# Mutational analysis of a minibinder against AlkB homolog 6

The target was AlkB homolog 6 from Cypriniformes, a member of the AlkB family of dioxygenases. The binding site consisted largely of loops, with some strand and helix, and mixed exposed leucines and prolines with polar and charged groups. All structures and effects on binding described here were computed rather than measured.

Target sequence: MLLCTYITCQQCCIHTALCLFCKVYRAPKPKWTQLSGRRLQNWGGLPNPKGMLAEKLPDWLLKYTEKISALGTFAGKTANHVLVNEYKPGEGIMPHEDGPLYHPTVTTLSLGSHTLLDFYKPVCQTQSETPQTEESRYMLSLLVQRRSLLILQDDMYKFYLHGIHGVCEDILSEHVVDLSSTGAQVGNKLPRGTRVSLTIRHVPKVIWTNLLLGKK

Starting binder sequence: GLRDIAKEFGIGSIPIFAKMEPSPRPPSREDVENFVRNFLQQFFAILGIQLDDDIEELIEEIVEEVIDKLFS

In silico complex, binder last:
Amino acid sequence: MLLCTYITCQQCCIHTALCLFCKVYRAPKPKWTQLSGRRLQNWGGLPNPKGMLAEKLPDWLLKYTEKISALGTFAGKTANHVLVNEYKPGEGIMPHEDGPLYHPTVTTLSLGSHTLLDFYKPVCQTQSETPQTEESRYMLSLLVQRRSLLILQDDMYKFYLHGIHGVCEDILSEHVVDLSSTGAQVGNKLPRGTRVSLTIRHVPKVIWTNLLLGKK
Amino acid sequence: GLRDIAKEFGIGSIPIFAKMEPSPRPPSREDVENFVRNFLQQFFAILGIQLDDDIEELIEEIVEEVIDKLFS
């Protein structure tokens, strides 16, 4: 398994982070979708198995999606979808894959707080000698720092699951990869703050309103 | 027509939502309702269709259908 080949972490400057943070919180109330454990903003269109119903990204997102796309992360295509997540302390997301609607690279810009991202092996139907629990499939964790850009590609996108435990603080274990480069140590307790993430993707299959409604 | 297209997009939102469940629990009925309703409101907004009483009624019909499929 080549996790370091398919995981890239970069830092964004504080000015960019503050600008994006302010723009996220200035979004109109109807842009927010409140769920029981977090809230979301959906930008760029409505993904759907038959194709994304496209909507133009606002300029304040477009310039950053263009910068990230210029890194070559989407095989020469420009990212056209951004999902904003707000996580308060105690919130998270169950282990999942992002699925086949997107180009198999996901990029995540983290603002406001760190999180601990956990990775899991997929459930295997042909190997049943031992029970497959979430714990038994756990592989490693990544300390995702504020003002970071995380890039997950290929096998890390396609086959492995990722999730965030719903806790108010993170206790760092020996399973956290590359911890020495962060200045943190095993056993450290890191209280969570409010984290805003911008998940930036490319949806290759796009449909437009005139094609959907059968008119020009 | 428009009713059928709206149903297709509303039902089609479920696989997307399933990837976004908060941990550590499965989604509540209310979470699914809020997600699908907001998804359809954005759908009509992108199409330039006003959210009048008839469209709001259609949205609620589709939300109920999705809930019946998932929680029946």

The 72-residue binder met the target through two helices and their connecting loop. Binder I5, F9, F39, F43, I46 and L47 covered a hydrophobic surface that included target L46, L53, L212 and L213, while the loop ran beside target S36, R38 and M94. Each trial mutated the best binder so far, termed the incumbent, and was compared with it.

## The two helices

Trial 1 changed M to E at position 20, and the modelled complex seemed far more loosely bound. Binder M20, at the end of helix 1, had rested against target L40 and L83 and hydrogen-bonded through its backbone to target R38. The variant could not be placed reliably, so whether the new charge was poorly accommodated in this design remained uncertain.

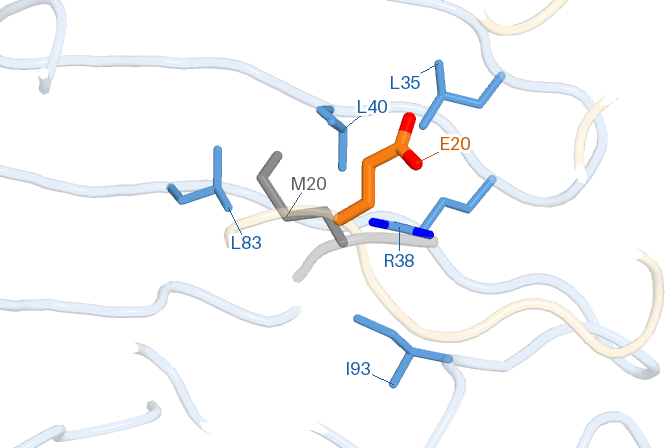
M to E at position 20, overlaid on the earlier pose, with the old side chain in gray, the new one in orange and target residues including R38, L40 and L83 in blue. In every panel, a dashed line is a polar contact in that particular model; the description keeps to bonds found in a majority of the models.

Trial 2, L to V at position 2, was predicted to give much weaker binding than the incumbent. Binder L2 had only grazed target L213, and the variant had no dependable pose. The contacts did not explain the loss, although valine's lower helix propensity may have contributed.

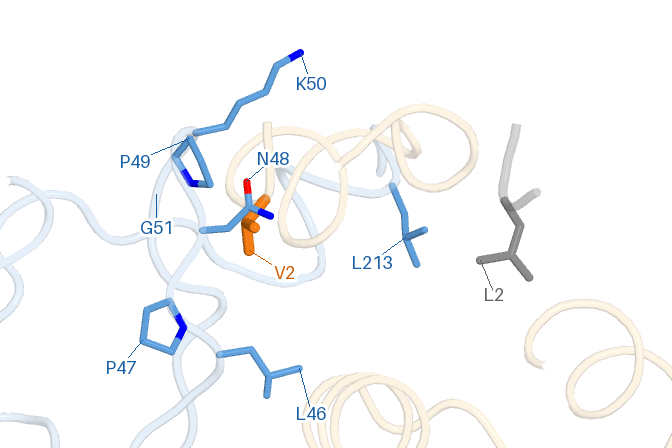
L to V at position 2, overlaid on the earlier pose, with target L46 through G51 and L213.

In trial 3, F to Y at position 39 greatly intensified predicted engagement with the target. The ring, on helix 2, stayed against target L46, while the tyrosine added hydrogen bonds to target N48 and the backbone of target P47. Pairing a hydroxyl with this loop while preserving the ring's packing probably outweighed the loss of contact between binder S23 and target G92. The variant became the incumbent.

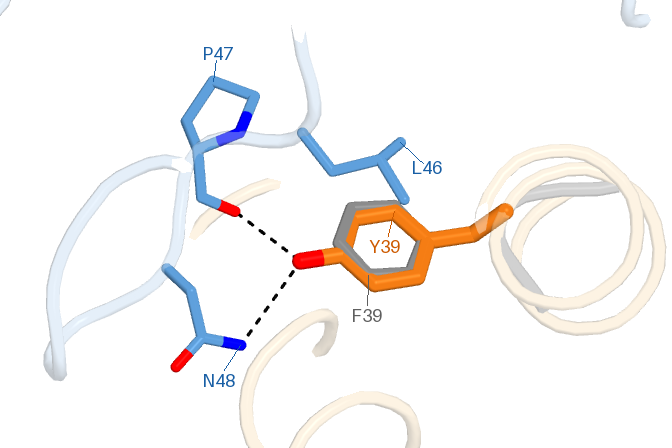
F to Y at position 39, with target L46, P47 and N48.

The trial 4 variant, Q to I at position 42, was modelled as a far weaker binder. Isoleucine still touched target L46 but could not make glutamine's hydrogen bond to target N42, and binder M20 lost its packing against target L40 and L83. Hydrophobic contact alone appeared insufficient at this position.

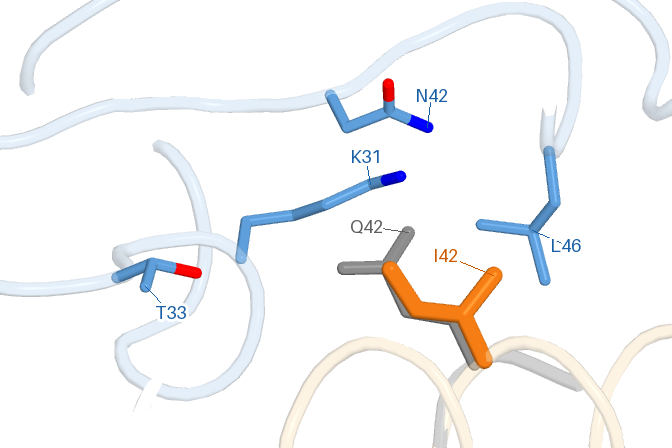
Q to I at position 42, with target K31, T33, N42 and L46.

With P to Y at position 15 in trial 5, the computed complex seemed much more loosely bound. Binder P15 had made only slight contact with target P49, and no reliable arrangement emerged for the variant, leaving the cause unresolved.

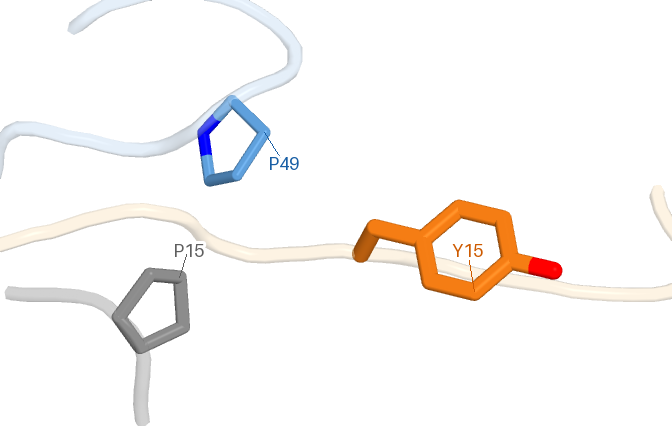
P to Y at position 15, overlaid on the earlier pose, with target P49.

## Helix 1 and the connecting loop

Trial 6 repeated M to E at position 20, now alongside binder Y39, and binding was again expected to be far weaker than the incumbent's. As before, replacing the methionine that lay against target L40 and L83 left no trustworthy pose. The added hydrogen bonds on helix 2 were evidently not enough to compensate.

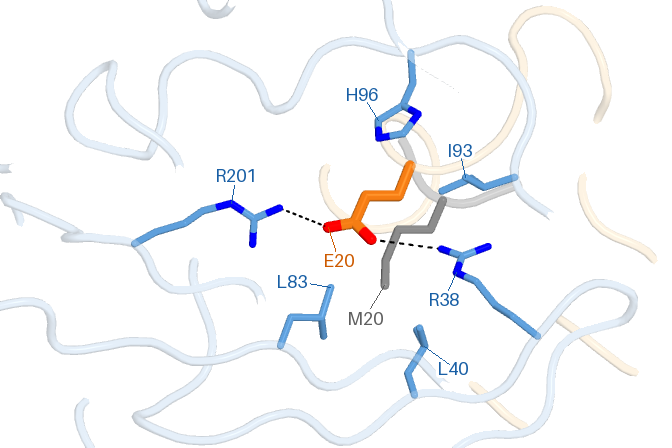
M to E at position 20, with target R38, L40, L83 and I93.

In trial 7, E to R at position 21 made predicted engagement fade sharply. In this incumbent, binder E21 only brushed target R38 and M94, and the variant's placement was uncertain. Repulsion between the new arginine and target R38 was a plausible but unconfirmed cause.

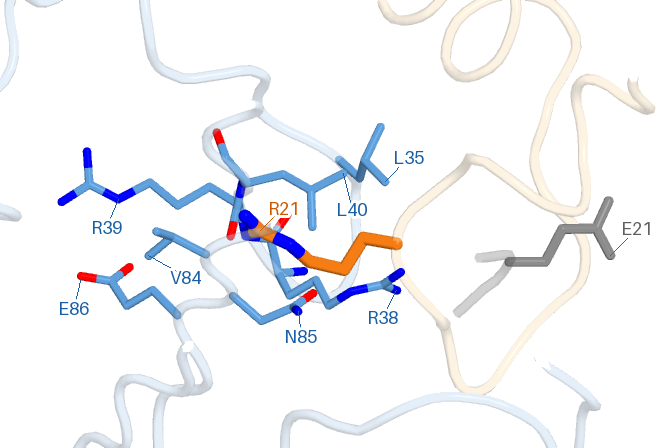
E to R at position 21, overlaid on the earlier pose, with target L35, R38, R39 and L40.

Trial 8 combined P to V at position 15, K to N at position 19 and R to Q at position 25, giving a far weaker binder in the model. Binder K19 had formed a salt bridge with target E97, which neutral asparagine cannot reproduce, whereas binder P15 and R25 had scarcely reached target P49 and M94, respectively. With three mutations and no reliable pose, the loss could not be assigned to any one.

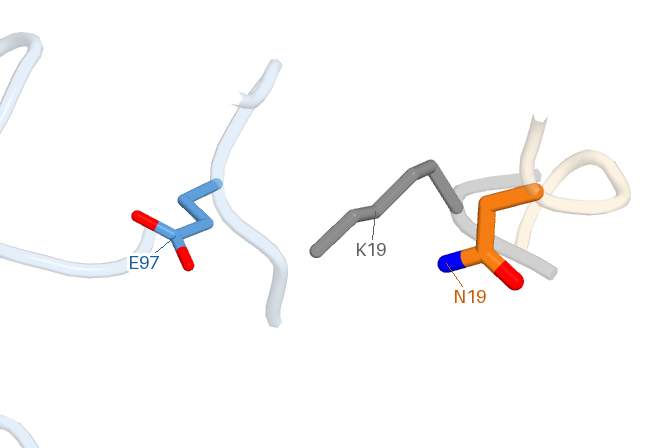
K to N at position 19, overlaid on the earlier pose, with target E97.

With G to A at position 10 in trial 9, the modelled complex seemed more tightly bound. Neither residue made lasting contact with the target. Alanine favors helices more than glycine does, so it may have acted by steadying helix 1. Elsewhere, binder E21 gained hydrogen bonds to target S36 as binder D31 lost them. The mutation was carried forward together with binder Y39.

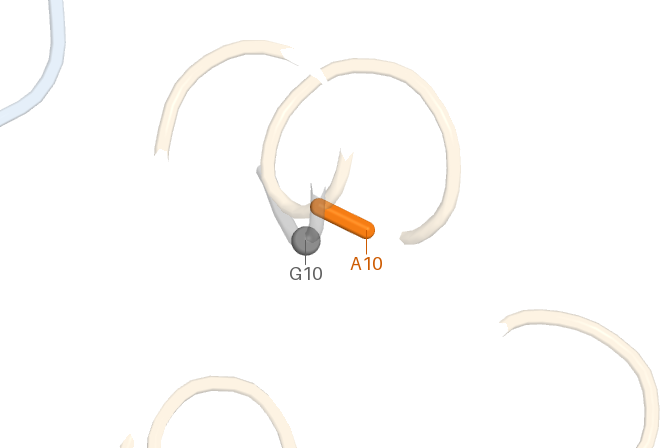
G to A at position 10, with no target residue near enough to be drawn.

## The hydrophobic surface and its polar rim

Trial 10 introduced L to S at position 2, Q to R at position 42 and I to V at position 46, and was predicted to weaken binding greatly. Binder R42 formed a salt bridge with target E55 and a hydrogen bond to the backbone of target N42, but gave up glutamine's bond to target T33 and approached the like charge of target K31. The shorter binder V46 kept contact with target L53 and E55 but no longer reached target G45 and L46, while position 2 remained peripheral. Repulsion, thinner packing and the loss of the binder K19 salt bridge could all have contributed.

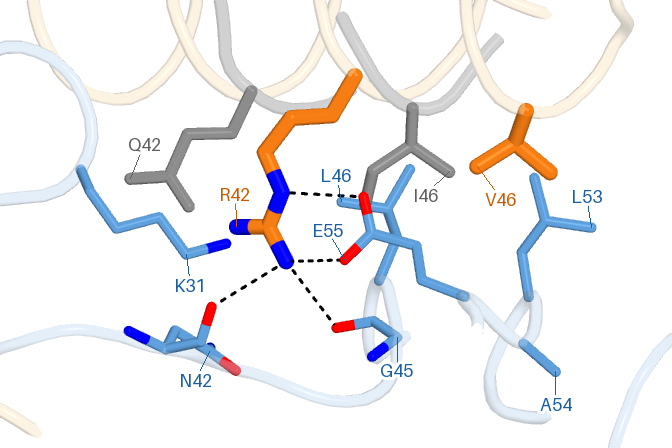
Q to R at position 42 and I to V at position 46, with target K31, N42, L46, L53 and E55.

In trial 11, E to I at position 8, F to L at position 9 and E to R at position 21 together made computed engagement fall steeply. Binder F9 had lain against target N48, L53 and L212, of which leucine reached only N48. Binder R21 moved to target M94, leaving target S36 to binder D31, and position 8 lost a marginal contact with target K50. Binder Y39 also lost its hydrogen bond to target N48. Removing the aromatic ring was probably costly, but its effect was not isolated.

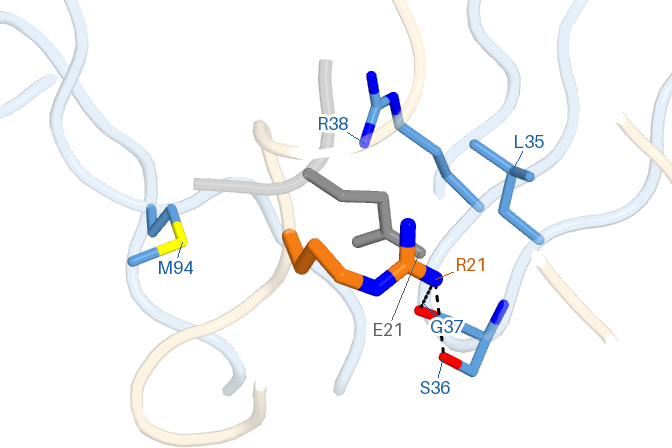
E to R at position 21, with target L35, S36, R38 and M94.

The trial 12 variant, L to F at position 47, was modelled as a much weaker binder. Phenylalanine retained leucine's contacts with target L53, T209 and L213 and added target L212. However, binder F9 lost contact with target L53, and binder E21 lost part of its hold on target L35 and S36. Despite some gains elsewhere, the larger ring may have disturbed the fit of an already filled patch.

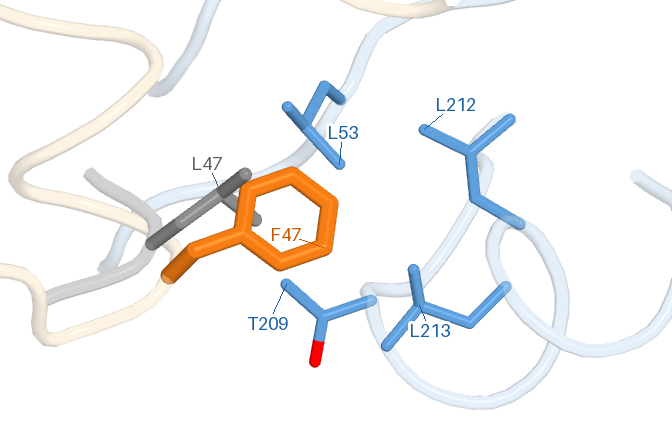
L to F at position 47, with target L53, T209, L212 and L213.

## The target loops around S36, P49 and E97

With E to F at position 21 in trial 13, the predicted complex seemed more loosely bound. Phenylalanine kept contact with target L35 and gained a backbone hydrogen bond with target M94, but glutamate's bonds to target S36 disappeared, as did the salt bridge between binder K19 and target E97. The new contacts apparently did not make up for these polar interactions.

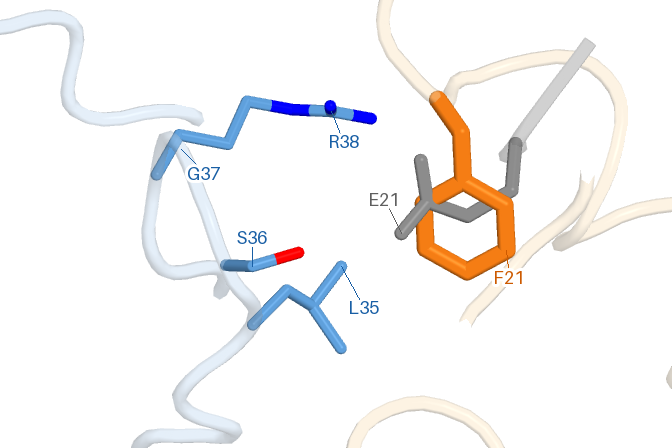
E to F at position 21, with target L35, S36, G37 and R38.

Trial 14, I to S at position 16, was expected to give weaker binding than the incumbent. Binder I16 had nestled against target P47, N48 and P49, whereas serine only skimmed target L101, and the binder K19 salt bridge was again lost. A small polar side chain presumably could not cover this proline-rich loop.

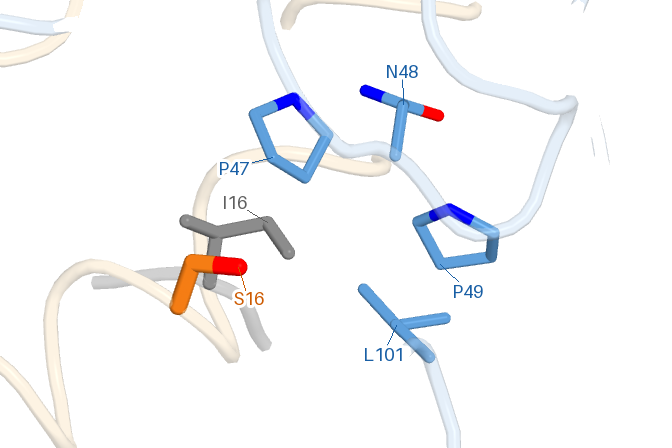
I to S at position 16, with target P47, N48, P49 and L101.

In trial 15, P to Y at position 15, M to E at position 20 and P to D at position 24 together intensified predicted engagement. Binder Y15 lay against target P49 and L101. Binder E20 no longer reached target L83, but kept the contact with target L40 and the backbone hydrogen bond to target R38, and added a salt bridge to that arginine. Binder D24 touched target M94, as proline had. All three mutations passed into the new incumbent.

The mutations at positions 15 and 20 had each been strongly unfavorable when modelled alone in earlier designs. Their value therefore seemed to depend on each other, on binder D24 or on the previously adopted binder A10, possibilities that this trial did not separate.

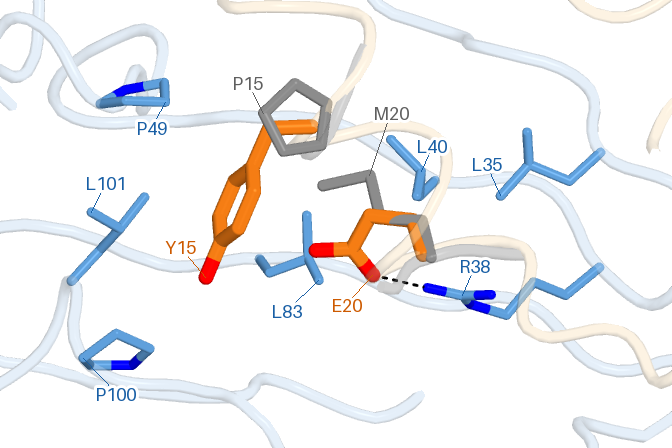
M to E at position 20 and P to Y at position 15, with target R38, L40, P49, L83 and L101.

The trial 16 variant, Y to F at position 15, was modelled as binding about as well as the incumbent. Phenylalanine preserved the contacts with target P49 and L101 and also reached target P100, suggesting that the hydroxyl contributed little here, unlike at binder position 39. The incumbent kept its tyrosine.

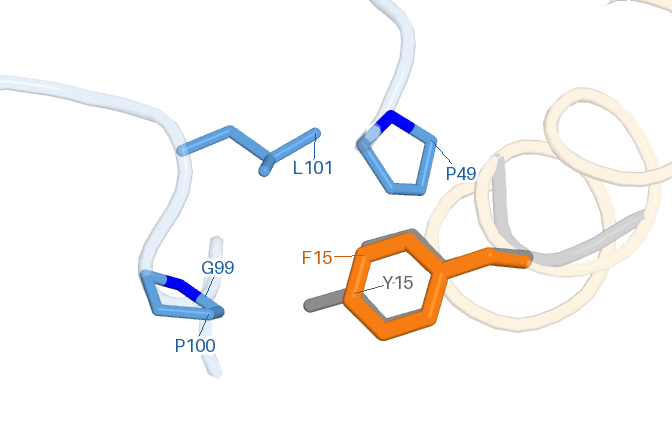
Y to F at position 15, with target P49, G99, P100 and L101.

Trial 17 combined Y to A at position 15, K to P at position 19 and P to G at position 22, and the computed complex seemed more loosely bound. Binder A15 hardly reached target P49, binder P19 could not form the salt bridge to target E97, and binder G22 lacked proline's packing against target I93, M94 and H96. The pose shifted, and binder E20 lost its backbone hydrogen bond to target R38. Lost side-chain contacts and altered backbone flexibility were both plausible causes, and the variant was not retained.

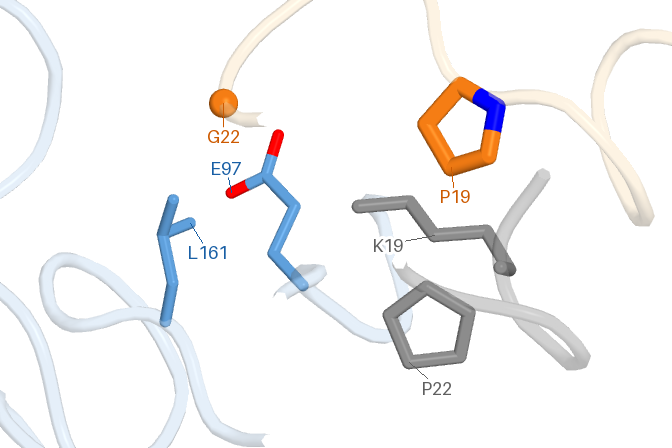
P to G at position 22 and K to P at position 19, with the earlier binder overlaid on the new pose beside target E97 and L161.

## The interface as a whole

The best design came from trial 15 and was predicted to bind far better than the start, with a confidently modelled interface. It carried G to A at position 10, P to Y at position 15, M to E at position 20, P to D at position 24 and F to Y at position 39.

Final binder sequence: GLRDIAKEFAIGSIYIFAKEEPSDRPPSREDVENFVRNYLQQFFAILGIQLDDDIEELIEEIVEEVIDKLFS

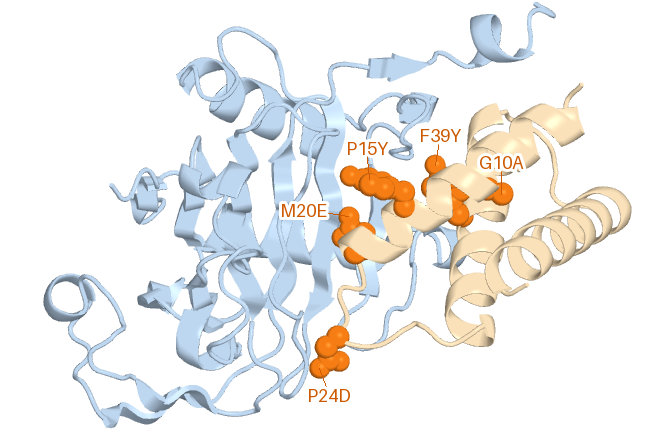
The whole final complex, with the target in pale blue, the binder in pale orange and the side chains that differ from the start as orange spheres.

The predictions favored a closely fitted hydrophobic face, with binder I5, F9, F43, I46 and L47 covering target L46, L53, L212 and L213, and binder I16 against the loop at target P47. The clearest single gain came from tyrosine at position 39, which combined aromatic packing with hydrogen bonds to that loop. Away from the contact surface, alanine was preferred to glycine at position 10.

Around this face, the models favored matched polar partners: binder N38 and Q42 with target T33, binder E21 with target S36, and binder K19 with target E97. Binder P22 added packing near target M94. An aromatic ring at position 15 and a glutamate at position 20 facing target R38 were favored only in combination, in a design that also carried binder A10 and D24.

The predictions argued against valine at position 2, a small polar residue at 16, arginine or phenylalanine at 21, isoleucine at 42 and a bulkier ring at 47. Smaller side chains at positions 9 and 46, arginine at 42 and removal of the lysine at 19 were also disfavored, though less certainly, because each was tested only alongside other mutations.